Engineer: The target is a bacterial DUF2147 domain-containing protein.

Its sequence is: MKRLLAAAAILACTATPALAADPISGRWVTEEGDAVVTIGKCGASYCGKLSKYLETPPNGVNQKDVNNPNPRLRSRKLLGTPLLTNLTVDDDLWRGDIYDPRNGKTYRSVVRRKSASVLEVKGCIGPFCQTQNWRRAR

The starting minibinder is: QEEEEEEFEELMIKLYQAAQQALENGDEAYAEYMKALLKSMKAKSSSESRRDYIQFILDKLFPNQ

The predicted pose of the binder on its target:
């Protein structure tokens, strides 16, 4: 009894995970309000896939990834495509890449939990970032 | 090559700061001048990566245009 309590006290002195970045997994409505991105574990990192349309895209729900720089990927449906990739914890943030299918460009991404219901998603070139606030889906 | 990319990035930062200041000050004439300058620089650049960089700055400074 006393020896187990002493061992538990020693382990309780290990560094707390309070310095770790907040979790980002879940379903998130994009800032435009037209789509849901589902973030979850994808192998050793996290990724965010376009999982649902909230507004039907102009070319219908079977819209393809036509602007992708890789010709082999141009026939894939946008639905299910990873938009956020290689997301890993770095200090109090998540860092990875964000793909914009409207122009086929991939940007460096910084992601953080702003609150329980708001995810801050940045796409960056050099020191410049564009910021979106995504809201947790119901 | 690395030195040239650093010079380009420094120029973009300076132009961004000048344009941002014009917008904050409500100097519409100078803001329009900076917009036209950035568009001209993009049009004259043969580098896709530089054109993408300039377009990103234009979208950030002038998001509805």
């Amino acid at each position: 009894m006393k020896r187990l309590l002493a061992a538990a006290a020693i382990l309780a002195c290990t560094a707390t995970p309070a310095l770790a970045a907040d979790p980002i997994s879940g379903r998130w409505v994009t800032e435009e309000g037209d789509a849901v991105v589902t973030i979850g574990k994808c192998g050793a990192s996290y990724c965010g896939k376009l999982s649902k349309y909230l507004e039907t895209p102009p070319n219908g729900v079977n819209q393809k990834d036509v602007n992708n720089p890789n010709p082999r990927l141009r026939s894939r449906k946008l639905l299910g495509t990873p938009l956020l990739t290689n997301l890993t914890v770095d200090d109090d943030l998540w860092r990875g890449d964000i793909y914009d299918p409207r122009n086929g460009k991939t940007y460096r991404s910084v992601v953080r939990r702003k609150s329980a219901s708001v995810l801050e998603v940045k796409g960056c070139i050099g020191p410049f970032c564009q910021t979106q606030n995504w809201r947790r889906a119901r | 090559q690395e030195e040239e990319e650093e010079e380009f990035e420094e120029l973009m930062i300076k132009l961004y700061q000048a344009a941002q200041q014009a917008l904050e000050n409500g100097d519409e004439a100078y803001a329009e001048y900076m917009k036209a300058l950035l568009k001209s620089m993009k049009a004259k650049s043969s580098s896709e990566s530089r054109r993408d960089y300039i377009q990103f700055i234009l979208d950030k400074l002038f998001p509805n245009q």

Analyst: Every structure and binding outcome here comes from computation, and none from experiment.

Engineer: What does E to I at position 9, in the binder's first helix, do?

Analyst: The mutant scores below the starting design. Neither has a reliable placement on the target, so there are no contacts to explain the difference. The start is the current lead.

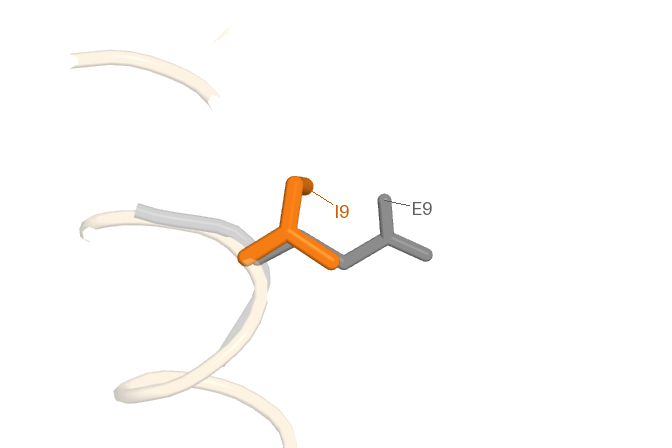
E to I at binder position 9, with the old side chain gray and the new one orange; target residues, blue in close-ups, are too distant to appear here. The close-ups each come from a single predicted structure, whose polar contacts are dashed; the description keeps to bonds found in a majority of the models.

Engineer: How about E to T at position 9, with F to M at position 56 in the third helix?

Analyst: That pair makes a poorer predicted binder. Its position on the target is uncertain, and the effects of the two mutations cannot be separated.

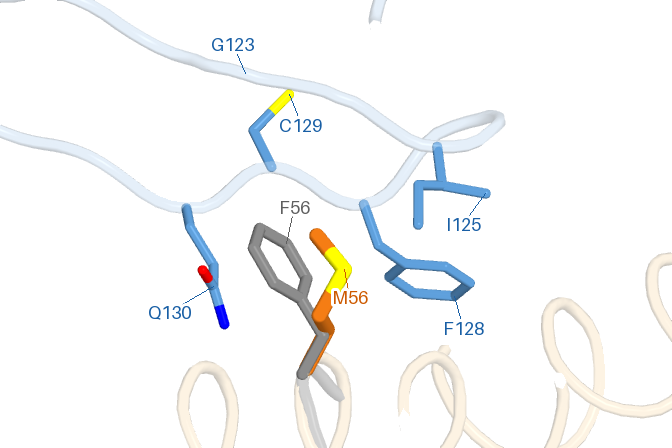
F to M at binder position 56, with target residues G123, I125, F128, C129 and Q130.

Engineer: And E to I at position 9 together with D to N at position 52, in the third helix?

Analyst: The modelled interface deteriorates. The binder gives up two negative charges, but without a trustworthy pose I cannot tie either to a partner on the target.

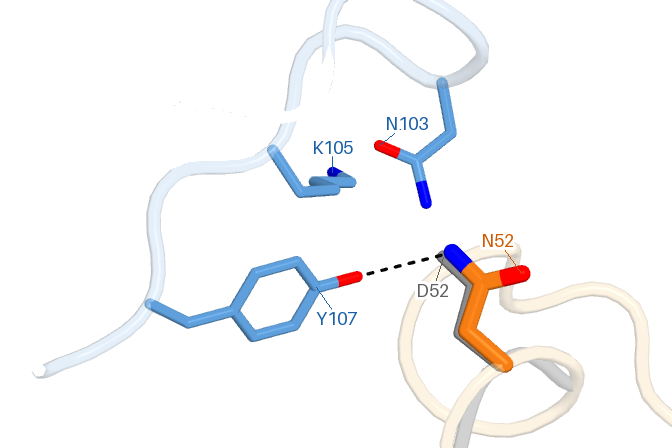
D to N at binder position 52, with target residues N103, K105 and Y107.

Engineer: What happens with F to P at position 56?

Analyst: It is predicted to destabilize the complex. Proline lacks the backbone hydrogen-bond donor that a helix relies on, so it may disturb the third helix. That is an inference from chemistry, since the docking remains unresolved.

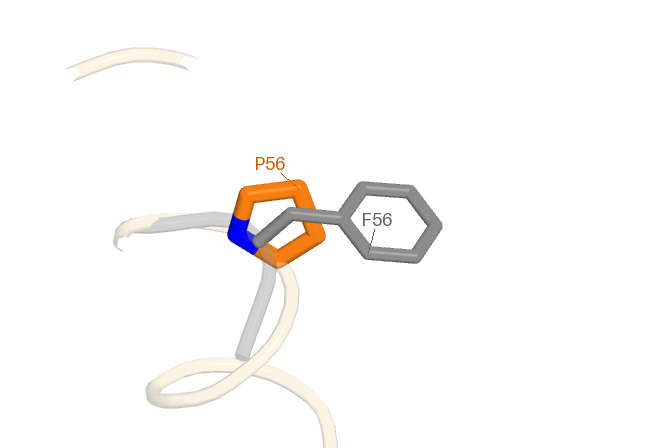
F to P at binder position 56, with no target residue near enough to draw.

Engineer: What about E to M at position 9?

Analyst: The modelled interaction gets weaker. A flexible nonpolar side chain replaces the acid, but no dependable binding arrangement emerges to show why that hurts.

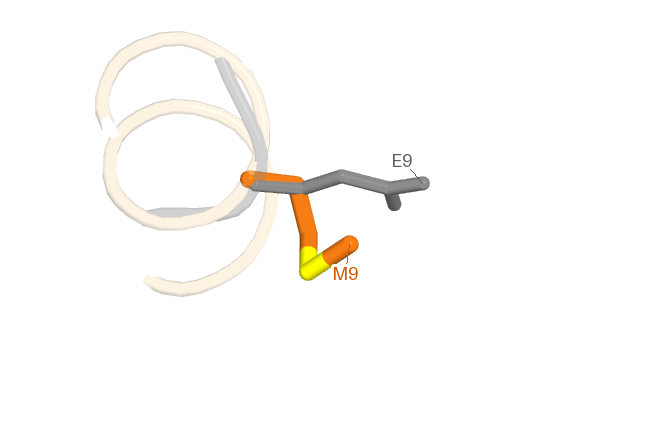
E to M at binder position 9, with no target residue within drawing range.

Engineer: Suppose the mutation is Y to W at position 53, in the third helix.

Analyst: This scores below the current lead. The aromatic side chain grows larger, and the binder's placement is still too doubtful for contacts to explain the result.

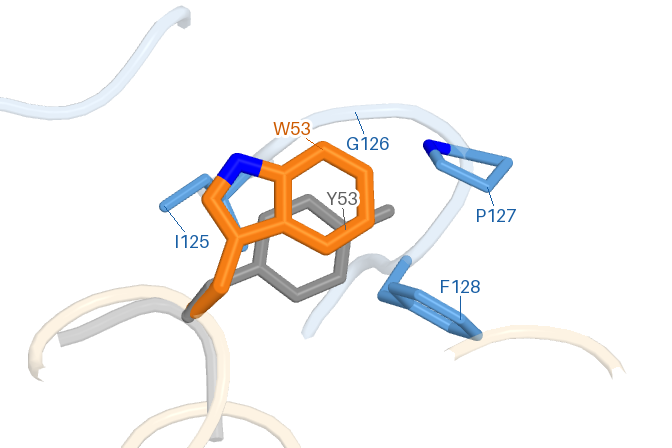
Y to W at binder position 53, with target residues I125, G126, P127 and F128.

Engineer: What of I to E at position 57 plus K to Y at position 60, both in the third helix?

Analyst: The mutant is a poorer predicted binder, so the start remains the current lead. Putting a charge in place of isoleucine could disrupt hydrophobic packing, but with two mutations and an unsettled pose, the cause is open.

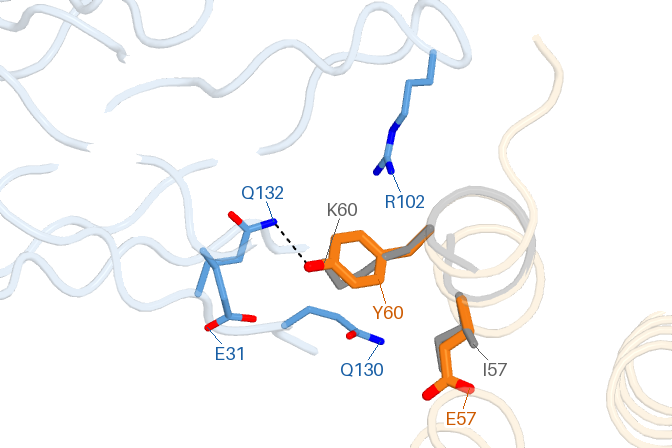
I to E at binder position 57 and K to Y at position 60, with target residues E31, R102, Q130 and Q132.

Engineer: And F to Y at position 56?

Analyst: The modelled interface deteriorates. The only addition is a hydroxyl on the ring, and neither version docks convincingly enough to show what that group meets.

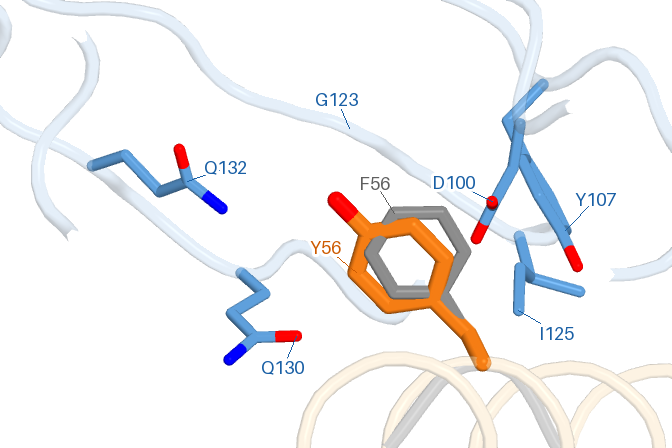
F to Y at binder position 56, with target residues including D100, Y107, I125 and Q130.

Engineer: How does Y to M at position 53 fare?

Analyst: The modelled interaction gets much stronger, and this mutant becomes the current lead. With tyrosine the binder has no clear placement, whereas its M53 rests against target I125, P127 and F128. These form a hydrophobic patch where two strands meet a short loop. Slender, flexible methionine plausibly fits that surface in a way the bulky rings of tyrosine and tryptophan cannot.

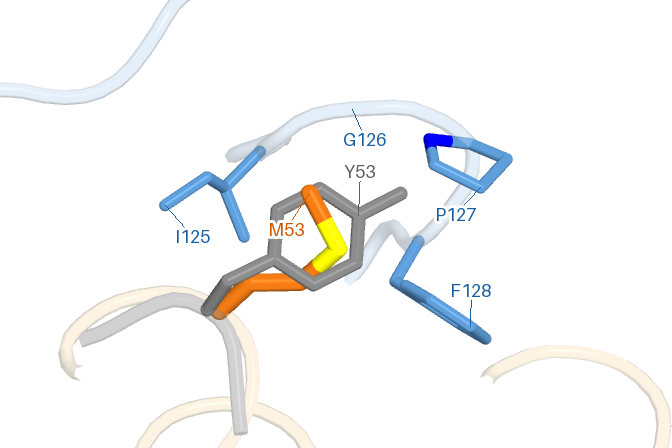
Y to M at binder position 53, with target residues I125, G126, P127 and F128.

Engineer: With M53 carried forward, what about E to I at position 9 and M to V at position 12, both in the first helix?

Analyst: The pair scores far below the current lead. Binder position 9 touches target P127 before and after, and position 12 likewise stays against target F128, so the contacts do not explain the drop. Both new residues branch near the backbone, which helices tend to dislike, but neither can be singled out.

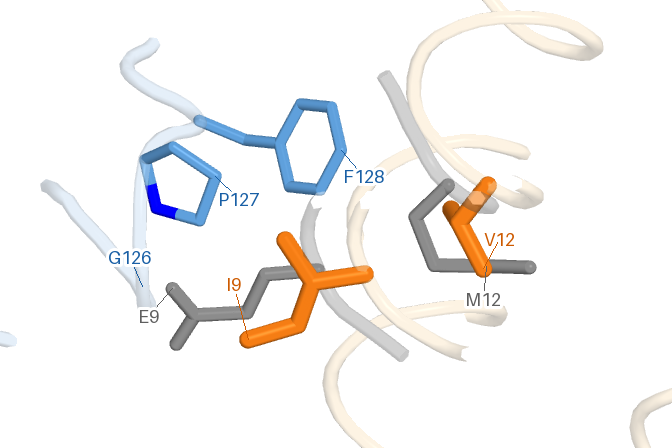
E to I at binder position 9 and M to V at position 12, with target residues G126, P127 and F128.

Engineer: What does E to V at position 9 do alone?

Analyst: It is predicted to destabilize the complex severely. Binder E9 lies against target P127, but with valine the binder no longer has a well-defined pose. In this sequence, valine's shorter reach or lower preference for helices may be responsible.

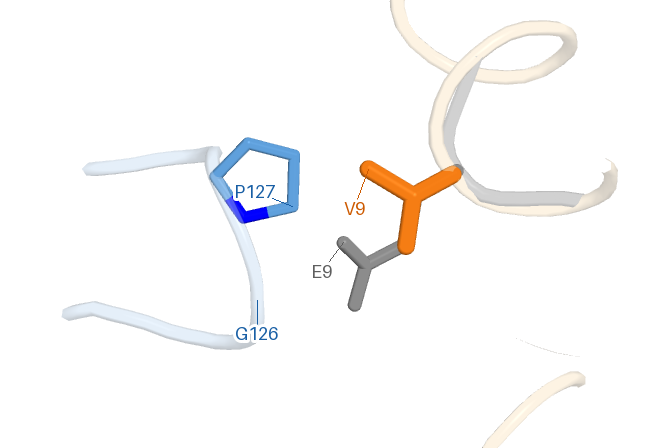
E to V at binder position 9, with target residues G126 and P127.

Engineer: And E to K at position 9, combined with F to D at position 56?

Analyst: That is a far poorer predicted binder. In the current lead, E9 meets target P127, while binder F56 nestles among target Y107, I125, F128, C129 and Q130. The mutant cannot be placed reliably. A small, charged aspartate seems ill suited to that largely nonpolar site, though the charge reversal at position 9 may also contribute.

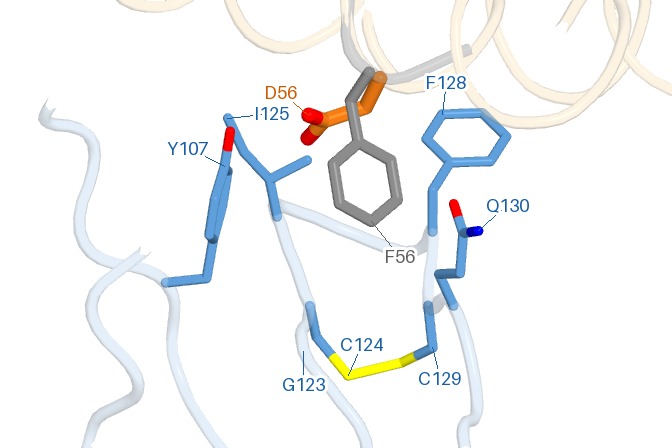
F to D at binder position 56, with target residues including Y107, I125, F128, C129 and Q130.

Engineer: What follows from M to Q at position 53?

Analyst: The modelled interface deteriorates sharply. Glutamine keeps methionine's contacts with target I125 and P127 but trades F128 for G126. Elsewhere, binder I13 loses target F128, binder F56 loses target Y107, and binder K60 loses its hydrogen bond to the backbone of target C129. New contacts from binder E9 to target G126 and from binder D52 to target I125 do not make up for this. Glutamine is about methionine's size, which suggests that the site needs nonpolar character as well as a suitable shape. M53 stays.

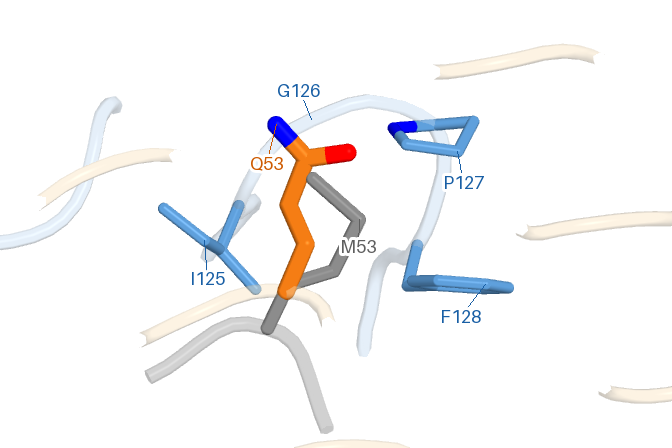
M to Q at binder position 53, with target residues I125, G126, P127 and F128.

Engineer: How about E to P at position 9 with Y to Q at position 16, also in the first helix?

Analyst: The modelled interaction gets much weaker. Beforehand, binder E9 and Y16 touch target P127 and F128 respectively; afterwards, the docking is uncertain. Proline may distort the helix, and glutamine removes an aromatic partner for target F128. Either or both could matter.

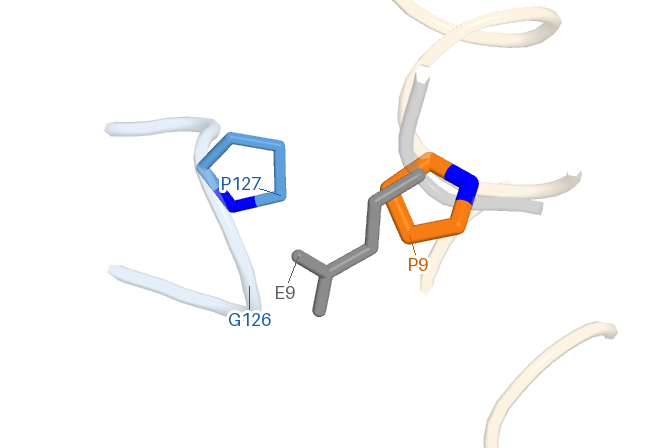
E to P at binder position 9, with target residues G126 and P127.

Engineer: What about K to L at position 60?

Analyst: It is predicted to stabilize the complex, so L60 joins M53 in the current lead. Lysine's hydrogen bond to the backbone of target C129 gives way to leucine packing against target Q130. Leucine favors helices and is easier to shield from water than a charged side chain, which may outweigh the lost bond.

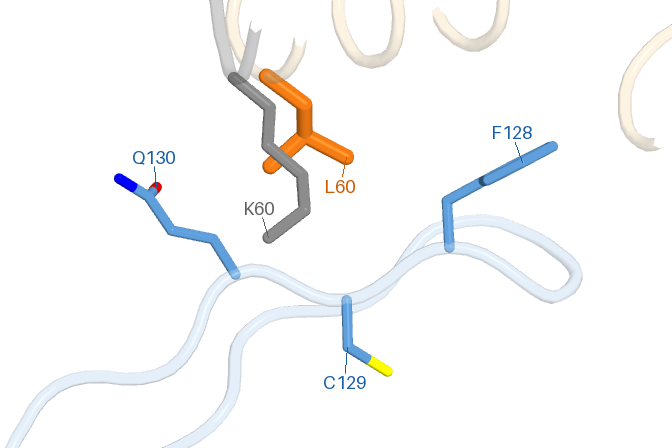
K to L at binder position 60, with target residues F128, C129 and Q130.

Engineer: And E to V at position 9 together with I to V at position 57?

Analyst: The modelled interface improves, and both valines enter the current lead. Their partners are unchanged, target P127 for position 9 and target F128 for position 57, so the contacts offer no clear reason. Valine at position 9 is strongly unfavorable when the binder has I57 and K60, so its effect appears to depend on the surrounding sequence. Trimming position 57 might let the helices settle differently around the target loop, but no mutant tests that change alone.

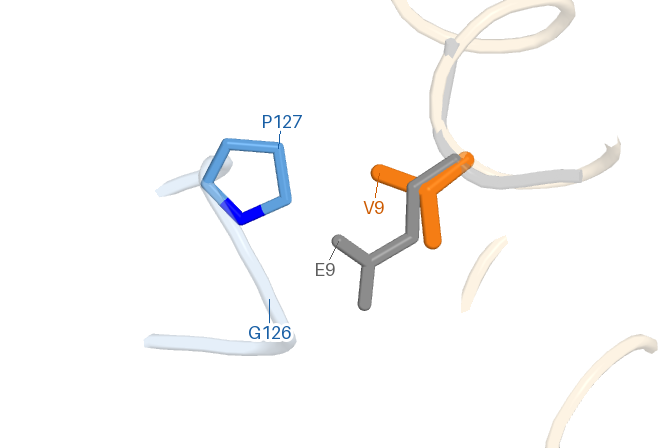
E to V at binder position 9, with target residues G126 and P127.

Engineer: What does D to N at position 59, in the third helix, do?

Analyst: It scores about level with the current lead, which keeps D59. Neither side chain makes a lasting contact with the target, which probably explains why removing the charge matters so little.

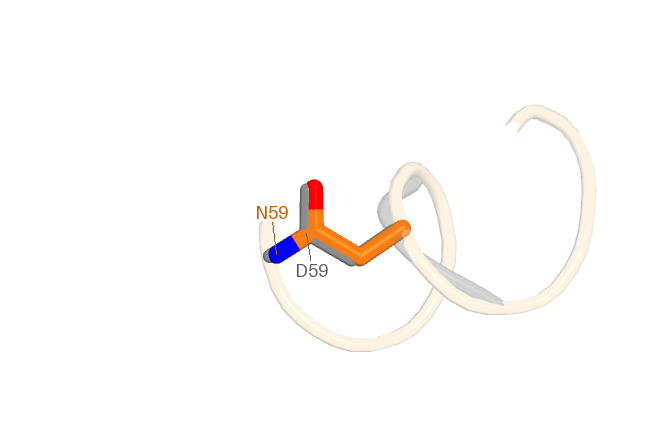
D to N at binder position 59, with no target residue close enough to show.

Engineer: And V to F at position 57?

Analyst: The mutant is a far poorer predicted binder, and V57 stays. Valine sits against target F128, while phenylalanine leaves the binder without a credible placement. Isoleucine and valine can both make that contact, so the larger ring may simply crowd it.

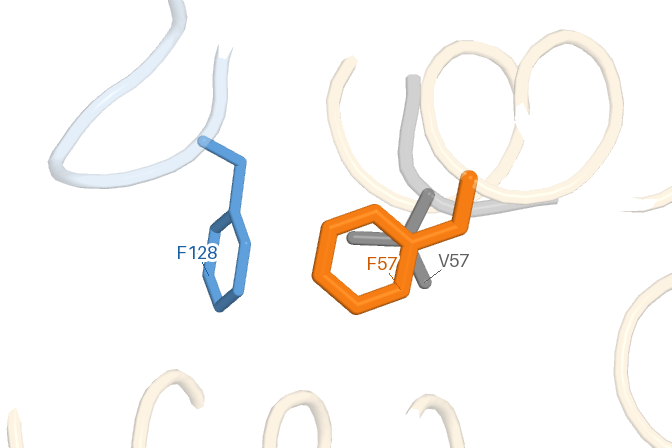
V to F at binder position 57, with target residue F128.

Engineer: Which design comes out best overall?

Analyst: The one carrying E to V at position 9, Y to M at position 53, I to V at position 57 and K to L at position 60. It scores far above the start, and its interface is predicted with confidence.

Its sequence is: QEEEEEEFVELMIKLYQAAQQALENGDEAYAEYMKALLKSMKAKSSSESRRDMIQFVLDLLFPNQ

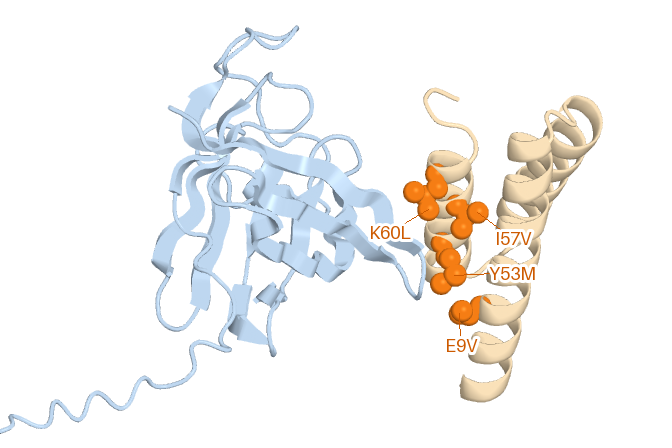
The whole final complex, with the target pale blue, the binder pale orange and the side chains that differ from the start as orange spheres.

Engineer: So what does this target want from a binder?

Analyst: The predictions favor a close hydrophobic fit around target I125, P127 and F128, supplied by the binder's first and third helices. The clearest preference is at binder position 53, where flexible, nonpolar methionine meets target I125 and F128 in the final model. Binder F56 lays an aromatic ring across target Y107, I125, F128, C129 and Q130. A compact aliphatic residue at binder position 57 suits target F128, and at position 60 leucine is favored over lysine, finishing against target C129 and Q130.

On the first helix, binder V9 and I13 cover target P127, while binder M12, I13 and Y16 gather around target F128. Valine at position 9 is supported only in the company of binder V57 and L60. The binder's acidic E48 and D52 form modelled salt bridges with target K105, though no mutant isolates their contribution.

The predictions argue against tyrosine, tryptophan or glutamine at binder position 53, and against a bulky ring at position 57. Less directly, since the evidence comes from paired mutations or uncertain poses, they favor keeping binder M12, Y16 and F56, leaving proline out of these helices, and keeping charge away from the center of the hydrophobic patch.